Reshaping a Nanobody Against a DUF397 Protein

The surface this nanobody covers is a stretch of β-strands and loops on a DUF397 domain-containing protein from Nocardia nova. Nonpolar side chains lie along the strands, with charged residues beside them.

Target sequence: MSDMQKVDVSVWFKSTFSDHGNACVEVRICDHEVLVRDSKYVGDVAAQPMIAVRASRWHEFLETVAGRGAGGKDGLPLIDYRNDGSVSLSAGTVTLTYTRPEWDAFRDGIEHNEFDSVPSAA

Starting nanobody: QVQLVESGGGLAKPGGSLRLSCVATGTSSSIIVTGWYRQAPGKDRELVAEIFRSGKKLYADSVKGRFTISRDDAKNAVYLQMSDLKSEDTAVYYCNIFAADDPDDAYYVHPYWGQGTRVTVSS

The predicted pose of the binder on its target:
């Protein structure tokens, strides 16, 4: 898998720091929205929960995940670092819960600019 | 409950054309993106084309210039015009939408899939 993956077509992609298995934060760029889901979801594909973030707020969200943002809830998903080490990402009635290694791989990808292809000026 | 019904598949000769249709029923939510995926026997499902809420369209490299995606918002329908068909286009084609409520900058979405329509390209 290339560390310099470019997004030419809207597909689900993940950090190159993720385990090669199916446990990771997955991201999809949809022009004005960026979708986030959990690759370990089991169940009806039609019911898989996802969170959307406006493309114009995506960089701000990534900075919050990296620990550099203020962590506001004003229009961005809420991040809850739980006592058992897992991390929950919430918006509306949807909660995606990641293990700490999955979340750390996502953060590592952010630090290596793997998610920067989303236009911030939309 | 959103339901997607694909139609328009069938048998075509190389160089021929087909038009796939997908009609959504039961929708009341904002559609973020609508797309067509395909799955050939023994292969993973792959993106073919999609159209975003903004009207922007994306195509897989393998179909660019040959396929055209379009939509009719009044009918809650999306179409895939397939031209210059090749044997490698043989697959089951699935309609897919991602729909969400109209929240602020972060919200949740629901994926919906059709049951598929078969396209076979052979001489």

All structures and effects described here are computed, with each effect based on how a prediction rates the interface, and none is measured. Numbering is sequential along each chain and follows no antibody scheme. Target residues are always labeled as such, and all others belong to the nanobody. Each mutant is made from, and compared with, the best design so far.

The first mutant is Tyr108Phe, in CDR3, where the tyrosine rests against target Gly92 and Val94. The substitution is computed to be neutral, and the starting design stays. Phenylalanine keeps both contacts and adds target Ala91, while Asp105 loses several of its own. The hydroxyl appears dispensable at this nonpolar site.

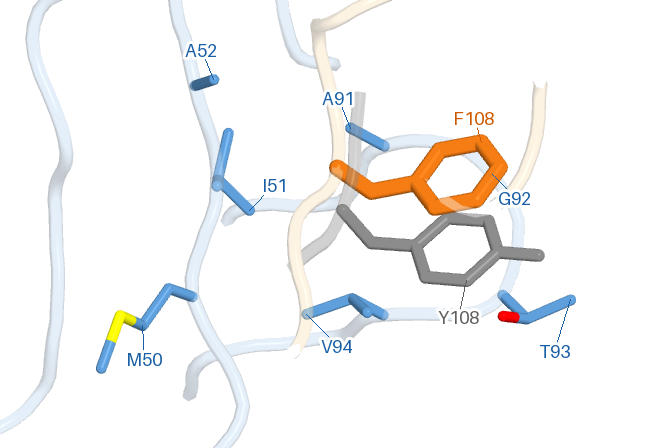
Tyr108Phe near target Ala91, Gly92 and Val94, with the old side chain in gray, the new one in orange and target residues in blue. In every panel, a dashed line is a polar contact in that particular model; the discussion ignores those that don't recur across predictions.

Ala100Leu, Ala106Val and Pro111Ser come together in CDR3. Ala100 has no consistent contact, Ala106 forms a backbone hydrogen bond with target Gly75 and lies against target Leu76 and Pro77, and Pro111 meets target Ala46 and Met50. The combination is computed to be favorable and is carried forward. All three new residues make only light contact, Leu100 and Val106 with target Ala52. Tyr107 now bonds to the backbone of target Gly75, and Asp105 gives up its salt bridge to target Arg57. The loop seems to settle differently, but no single contact explains the gain.

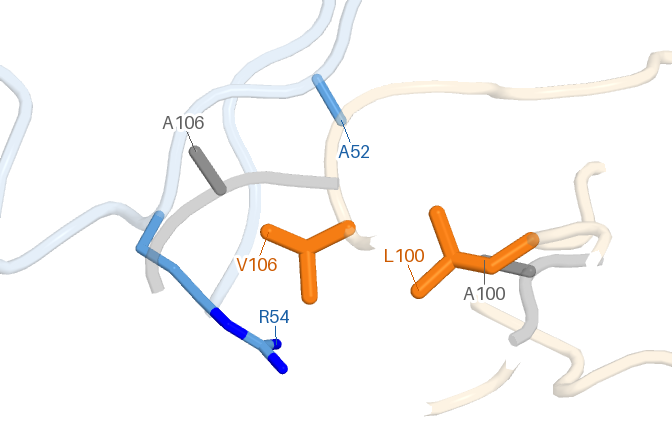
Ala106Val and Ala100Leu near target Ala52 and Arg54, with the earlier binder superimposed on the new pose.

The next mutant pairs Ile32Gln in CDR1 with Tyr107Met. Ile32 lies against target Cys30 and Glu33. Tyr107 pairs its backbone with target Ala52 and also contacts target Gly75 and Ala91. This pair is computed to be strongly unfavorable, and the model cannot place the nanobody reliably. Making residue 32 polar and removing the ring at 107 could each disturb the packing, and their effects cannot be separated.

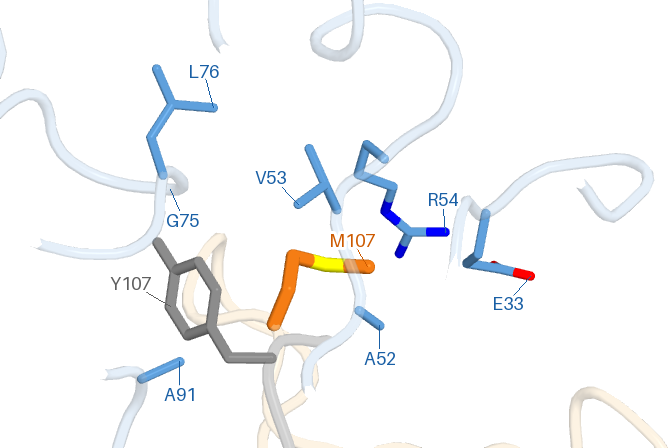
Tyr107Met among target Ala52, Arg54, Gly75 and Ala91.

Arg53Tyr and Ser54His in CDR2 are combined with Leu100Phe. Arg53 forms a salt bridge with target Glu33, Ser54 hydrogen-bonds to target Asp31, and Leu100 grazes target Ala52. The computed effect is negligible, so none is kept. Tyr53 finds no steady partner, His54 bonds to target His32, and Phe100 lies against target Glu33 and Ala52. The new contacts may simply offset the lost ones.

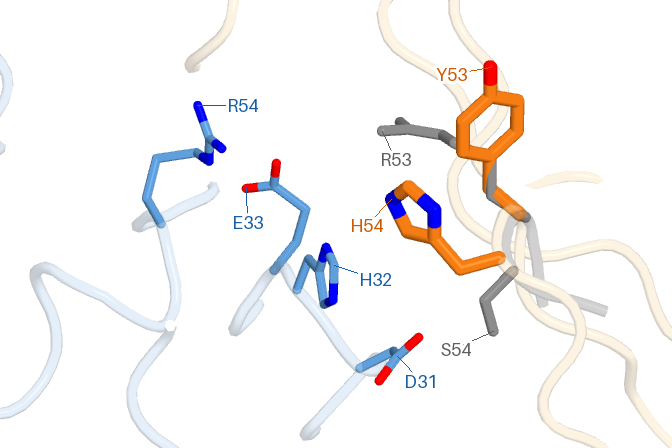
Ser54His and Arg53Tyr beside target Asp31, His32, Glu33 and Arg54.

Ser111Pro restores the original proline where serine brushes target Val45, Ala46 and Met50. It is computed to make little difference, and serine stays. The proline only grazes target Ala46. This suggests that the earlier gain owes more to the substitutions at 100 and 106 than to the one at 111.

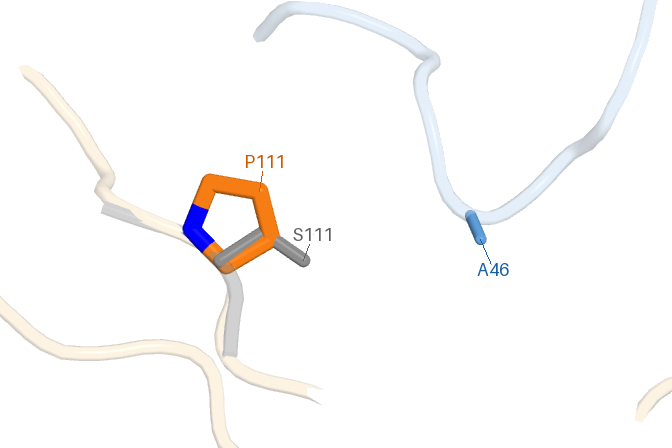
Ser111Pro next to target Ala46, with the earlier binder superimposed on the new pose.

Another mutant combines Arg53Ser, Ser54Glu and Tyr108Phe. The old residues contact target Glu33, Asp31 and Val94, respectively. The set is computed to be favorable and becomes the best design so far. Ser53 lightly touches target Asp31 and His32, Glu54 forms a backbone hydrogen bond to target Asp31 and another hydrogen bond to target His32, and Phe108 stays on target Val94. Since Tyr108Phe alone is neutral in the starting design, the CDR2 pair is the likelier source. A closer fit to this polar target loop may outweigh the lost salt bridge.

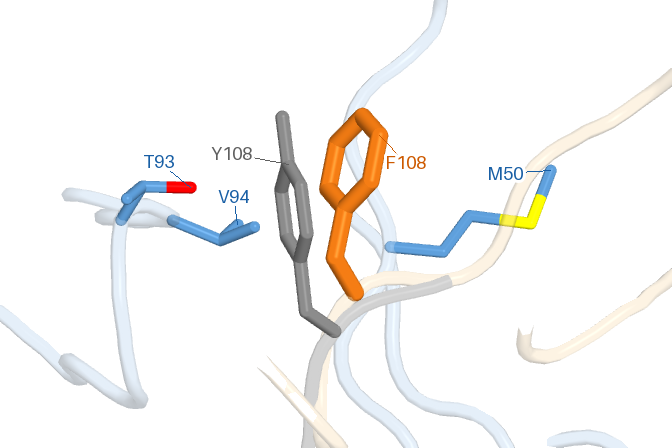
Tyr108Phe with target Met50, Thr93 and Val94.

Val109Ala and His110Thr alter adjacent CDR3 residues. Val109 sits against target Met50 and Ala52, whereas His110 has no lasting contact. The mutant is computed to be highly unfavorable, with no dependable binding arrangement. Alanine lacks the two methyl groups with which valine covers the target strand, a plausible cause, although His110 could matter to the loop's shape.

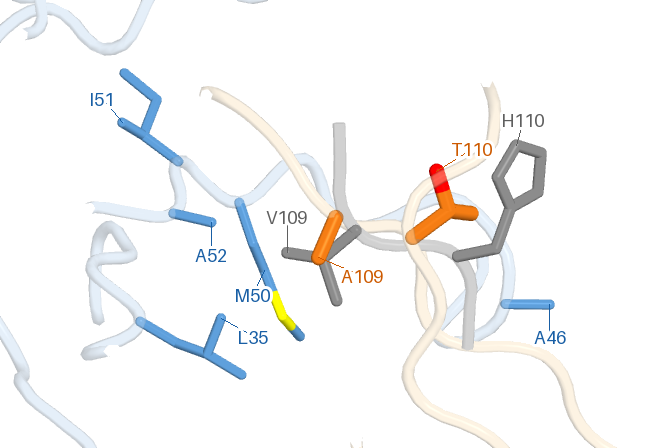
Val109Ala and His110Thr near target Leu35, Met50 and Ala52.

Val109Ala is next joined by Val33Leu in CDR1 and Asp105Gly. Val33 is in slight contact with target Arg28, and Asp105 with target Gly92 and Thr93. Again the computed effect is strongly unfavorable and the placement uncertain. Val109Ala is the one substitution shared with the previous mutant, which strengthens the suspicion that this position needs nonpolar bulk.

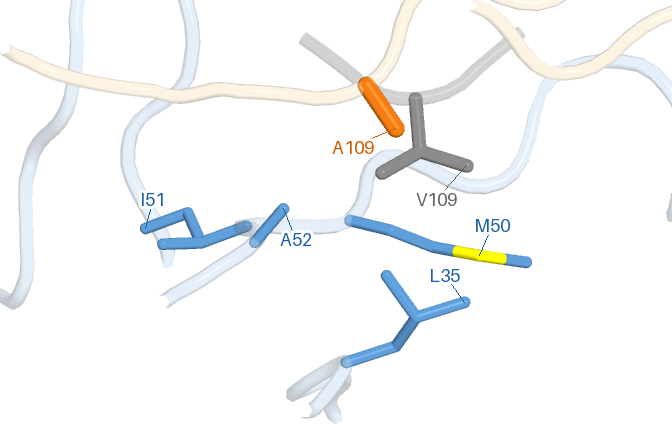
Val109Ala facing target Leu35, Met50, Ile51 and Ala52.

Three conservative substitutions follow: Lys56Arg and Leu58Ile in CDR2, and Ala99Val in CDR3. Of the old residues, only Leu58 reaches the target, grazing target Val11. Together they are computed to be neutral and are set aside. Arg56 gains a salt bridge to target Asp31, Ile58 sits more firmly on target Val11, and Val99 has no steady contact. An exposed ion pair competes with water, which may explain why it brings no evident benefit.

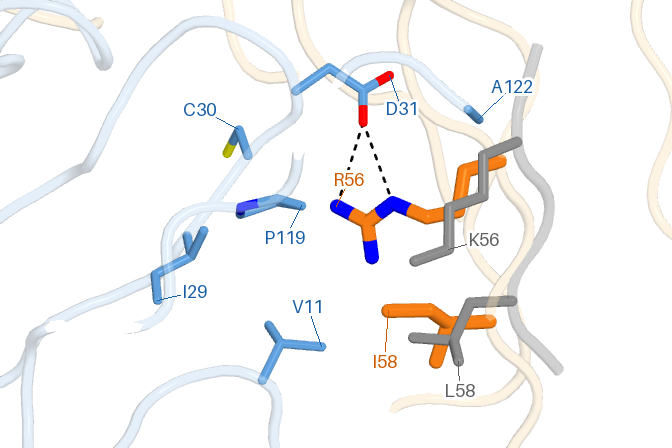
Lys56Arg and Leu58Ile near target Val11, Cys30 and Asp31.

Leu58Ile then appears with Phe98His and Val109Ala. Leu58 grazes target Val11, Phe98 in CDR3 covers target Leu35 and Met50, and Val109 meets target Met50 and Ala52. This combination is computed to be very unfavorable, and no trustworthy complex emerges. Two of the substitutions strip nonpolar surface from around the same methionine, making them more probable causes than Leu58Ile.

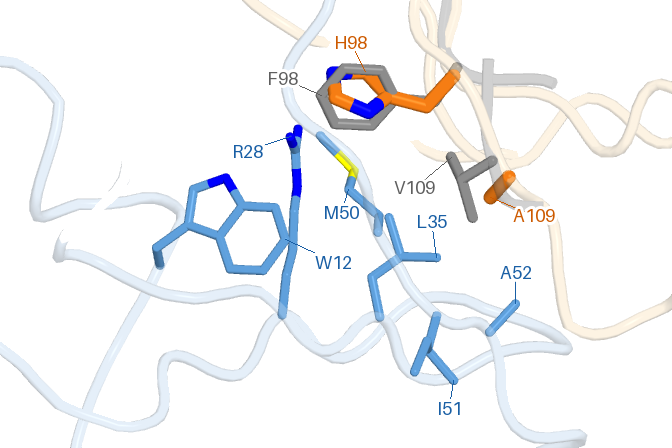
Phe98His and Val109Ala around target Trp12, Leu35, Met50 and Ala52.

The following mutant carries Ser28Thr, Leu58Ile and Phe98His. Ser28 in CDR1 has no regular contact, while the other two positions face target Val11 and the target Leu35–Met50 patch as before. The result is computed to be sharply unfavorable, again without a reliable placement, even though Val109 is intact. Histidine keeps a ring at 98, but its polar nitrogens are probably ill suited to a leucine and a methionine.

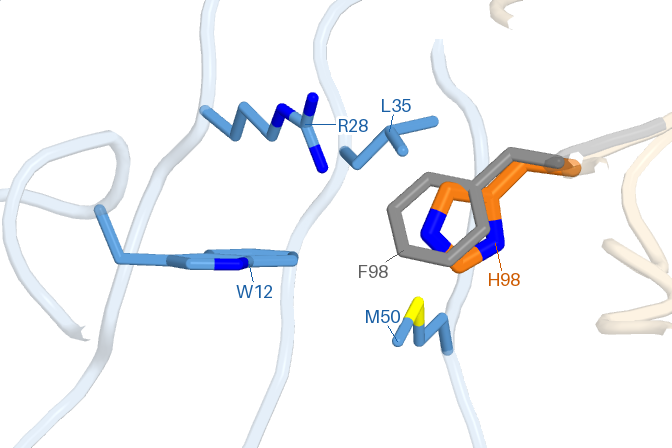
Phe98His with target Trp12, Arg28, Leu35 and Met50.

Val33Leu and Phe98His are now paired, changing the light contact with target Arg28 and the ring on target Leu35 and Met50. They are computed to be strongly unfavorable, and the nanobody's position is unresolved. Phe98His is the common element in three successive large losses, though it is never tested alone.

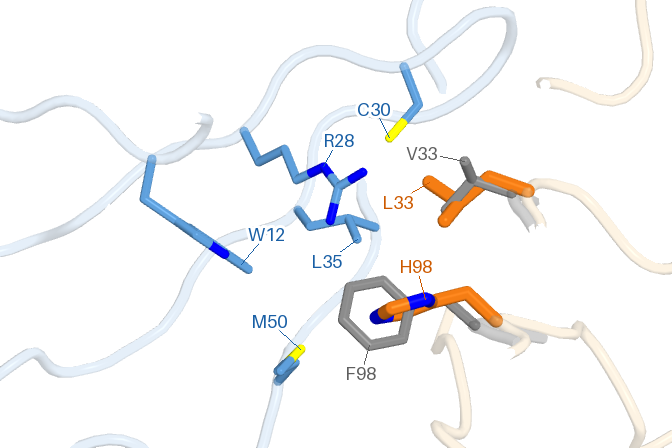
Phe98His and Val33Leu near target Arg28, Cys30, Leu35 and Met50.

Phe52Leu and Leu58Ile both lie in CDR2. Phe52 rests on target Cys30 and Asp31, and Leu58 just reaches target Val11. The pair is computed to be favorable and is retained. Leu52 keeps both contacts, Ile58 has no steady one, and Ser53 gains hydrogen bonds to target Asp31, including one through the backbone. The smaller residue at 52 may let the loop approach more closely, although the credit cannot be divided between the two substitutions.

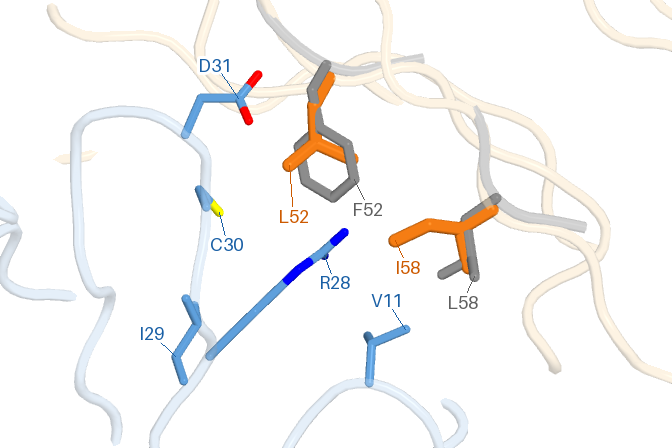
Phe52Leu and Leu58Ile near target Val11, Cys30 and Asp31.

On this new background, Phe98His and Val109Ala replace the two side chains that share target Met50 and extend to target Leu35 and Ala52. The effect is computed to be heavily unfavorable. This time the contacts can be read: His98 retains target Met50 but loses target Leu35, and Ala109 only skims target Leu35, Met50 and Ala52. The thinner packing supports the idea that this patch anchors the interface.

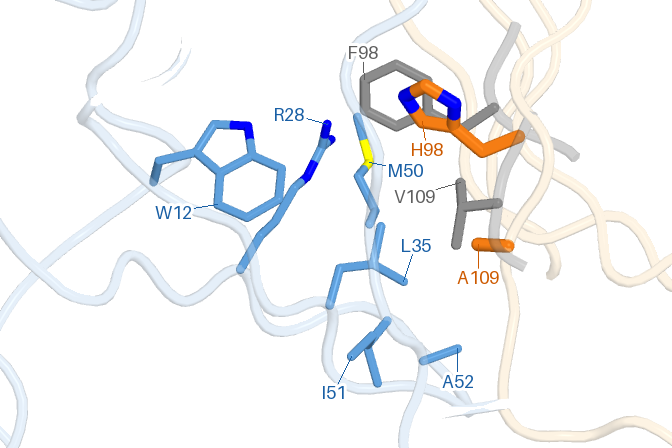
Val109Ala and Phe98His over target Leu35, Met50 and Ala52.

Glu54Thr is tried with Phe98Leu. Glu54 hydrogen-bonds to target Asp31 and His32, and Phe98 spans target Leu35 and Met50. The mutant is computed to be unfavorable, though less so than those with histidine at 98. Thr54 bonds to target Asp31 but loses target His32, and Leu98 contacts only target Met50. Either loss could be responsible, and nonpolar character at 98 may be insufficient without the reach of phenylalanine.

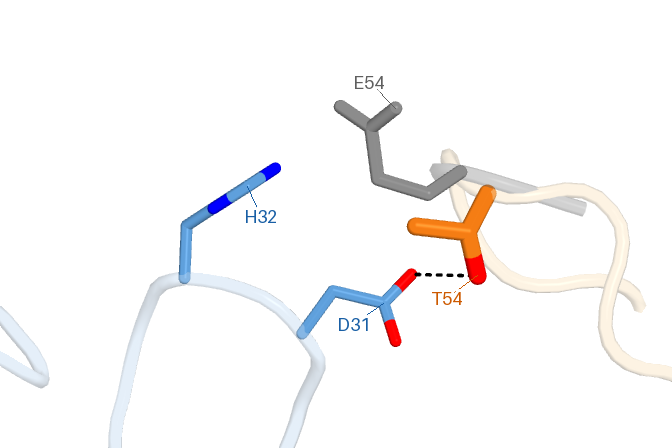
Glu54Thr beside target Asp31 and His32.

Pro103Glu and Asp105Gly alter the middle of CDR3, where Pro103 brushes target Arg54 and Asp105 now has no stable contact. Computed to be favorable, both join the best design so far. Glu103 lies against target Gly92, Gly105 grazes target Gly75, and Phe108 gains target Ala91, while Ile32 and Val109 each lose a contact. Removing a proline and adding a glycine both loosen the backbone, which may help the loop fit the target.

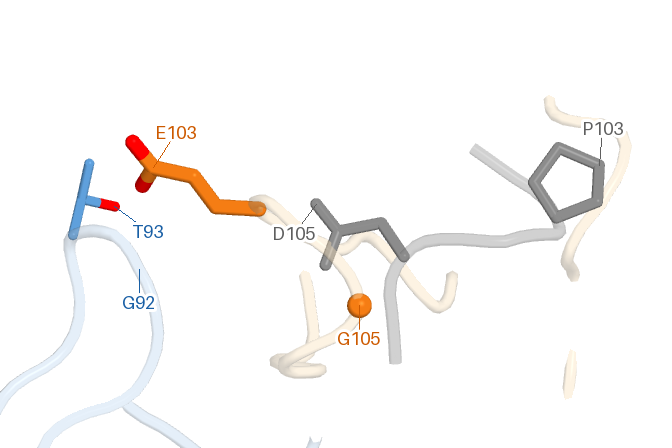
Pro103Glu and Asp105Gly near target Gly92 and Thr93, with the earlier binder superimposed on the new pose.

Val33Leu is tested alone, at a position in slight contact with target Arg28 and Cys30. It is computed to be favorable and is kept. Leu33 itself only grazes target Arg28, so direct contact does not explain the gain. Ile32 trades target Leu35 for target Cys30, and framework Trp113 gains a hydrogen bond to the backbone of target Ala46, suggesting a small shift in seating. The two earlier losses involving Val33Leu therefore probably arise from its companions, although the background differs.

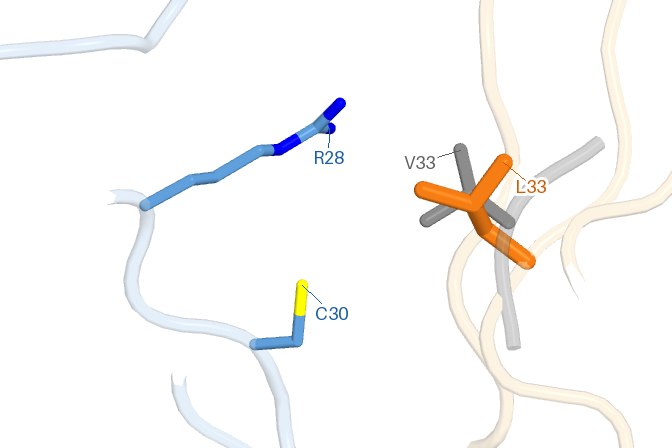
Val33Leu next to target Arg28 and Cys30.

This mutant is the best design overall. It is computed to be much more favorable than the starting nanobody, and its interface is predicted with confidence. It carries Val33Leu, Phe52Leu, Arg53Ser, Ser54Glu, Leu58Ile, Ala100Leu, Pro103Glu, Asp105Gly, Ala106Val, Tyr108Phe and Pro111Ser.

Final nanobody: QVQLVESGGGLAKPGGSLRLSCVATGTSSSIILTGWYRQAPGKDRELVAEILSEGKKIYADSVKGRFTISRDDAKNAVYLQMSDLKSEDTAVYYCNIFALDDEDGVYFVHSYWGQGTRVTVSS

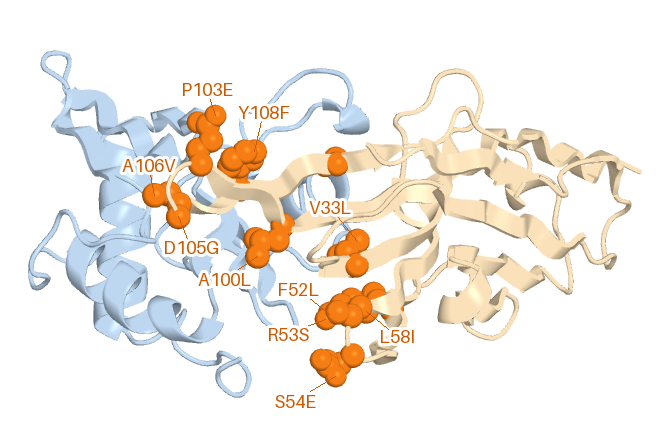
The final complex, with the target in pale blue, the nanobody in pale orange and side chains that differ from the start as orange spheres.

For this target, the predictions favor a nonpolar center, with Phe98 and Val109 covering the patch around target Leu35 and Met50. Residues 107 and 109 pair their backbones with target Ala52 and Met50, and a ring at 108 covers target Ala91, Gly92 and Val94. Ile32 and Tyr107 are worth preserving, although they are only tested together. At the target Asp31–His32 loop, the favored arrangement is leucine at 52 followed by the hydrogen-bonding Ser53 and Glu54. Salt bridges from Glu50 to target Arg28 and from Arg45 to target Asp44 are present but untested.

The predictions also favor leucine at 33 and leave room for change in the middle of CDR3, while an added salt bridge at 56 shows no clear benefit. Above all, they argue against a smaller or more polar residue at 98 and against alanine at 109, since every mutant carrying such a change is computed to be unfavorable.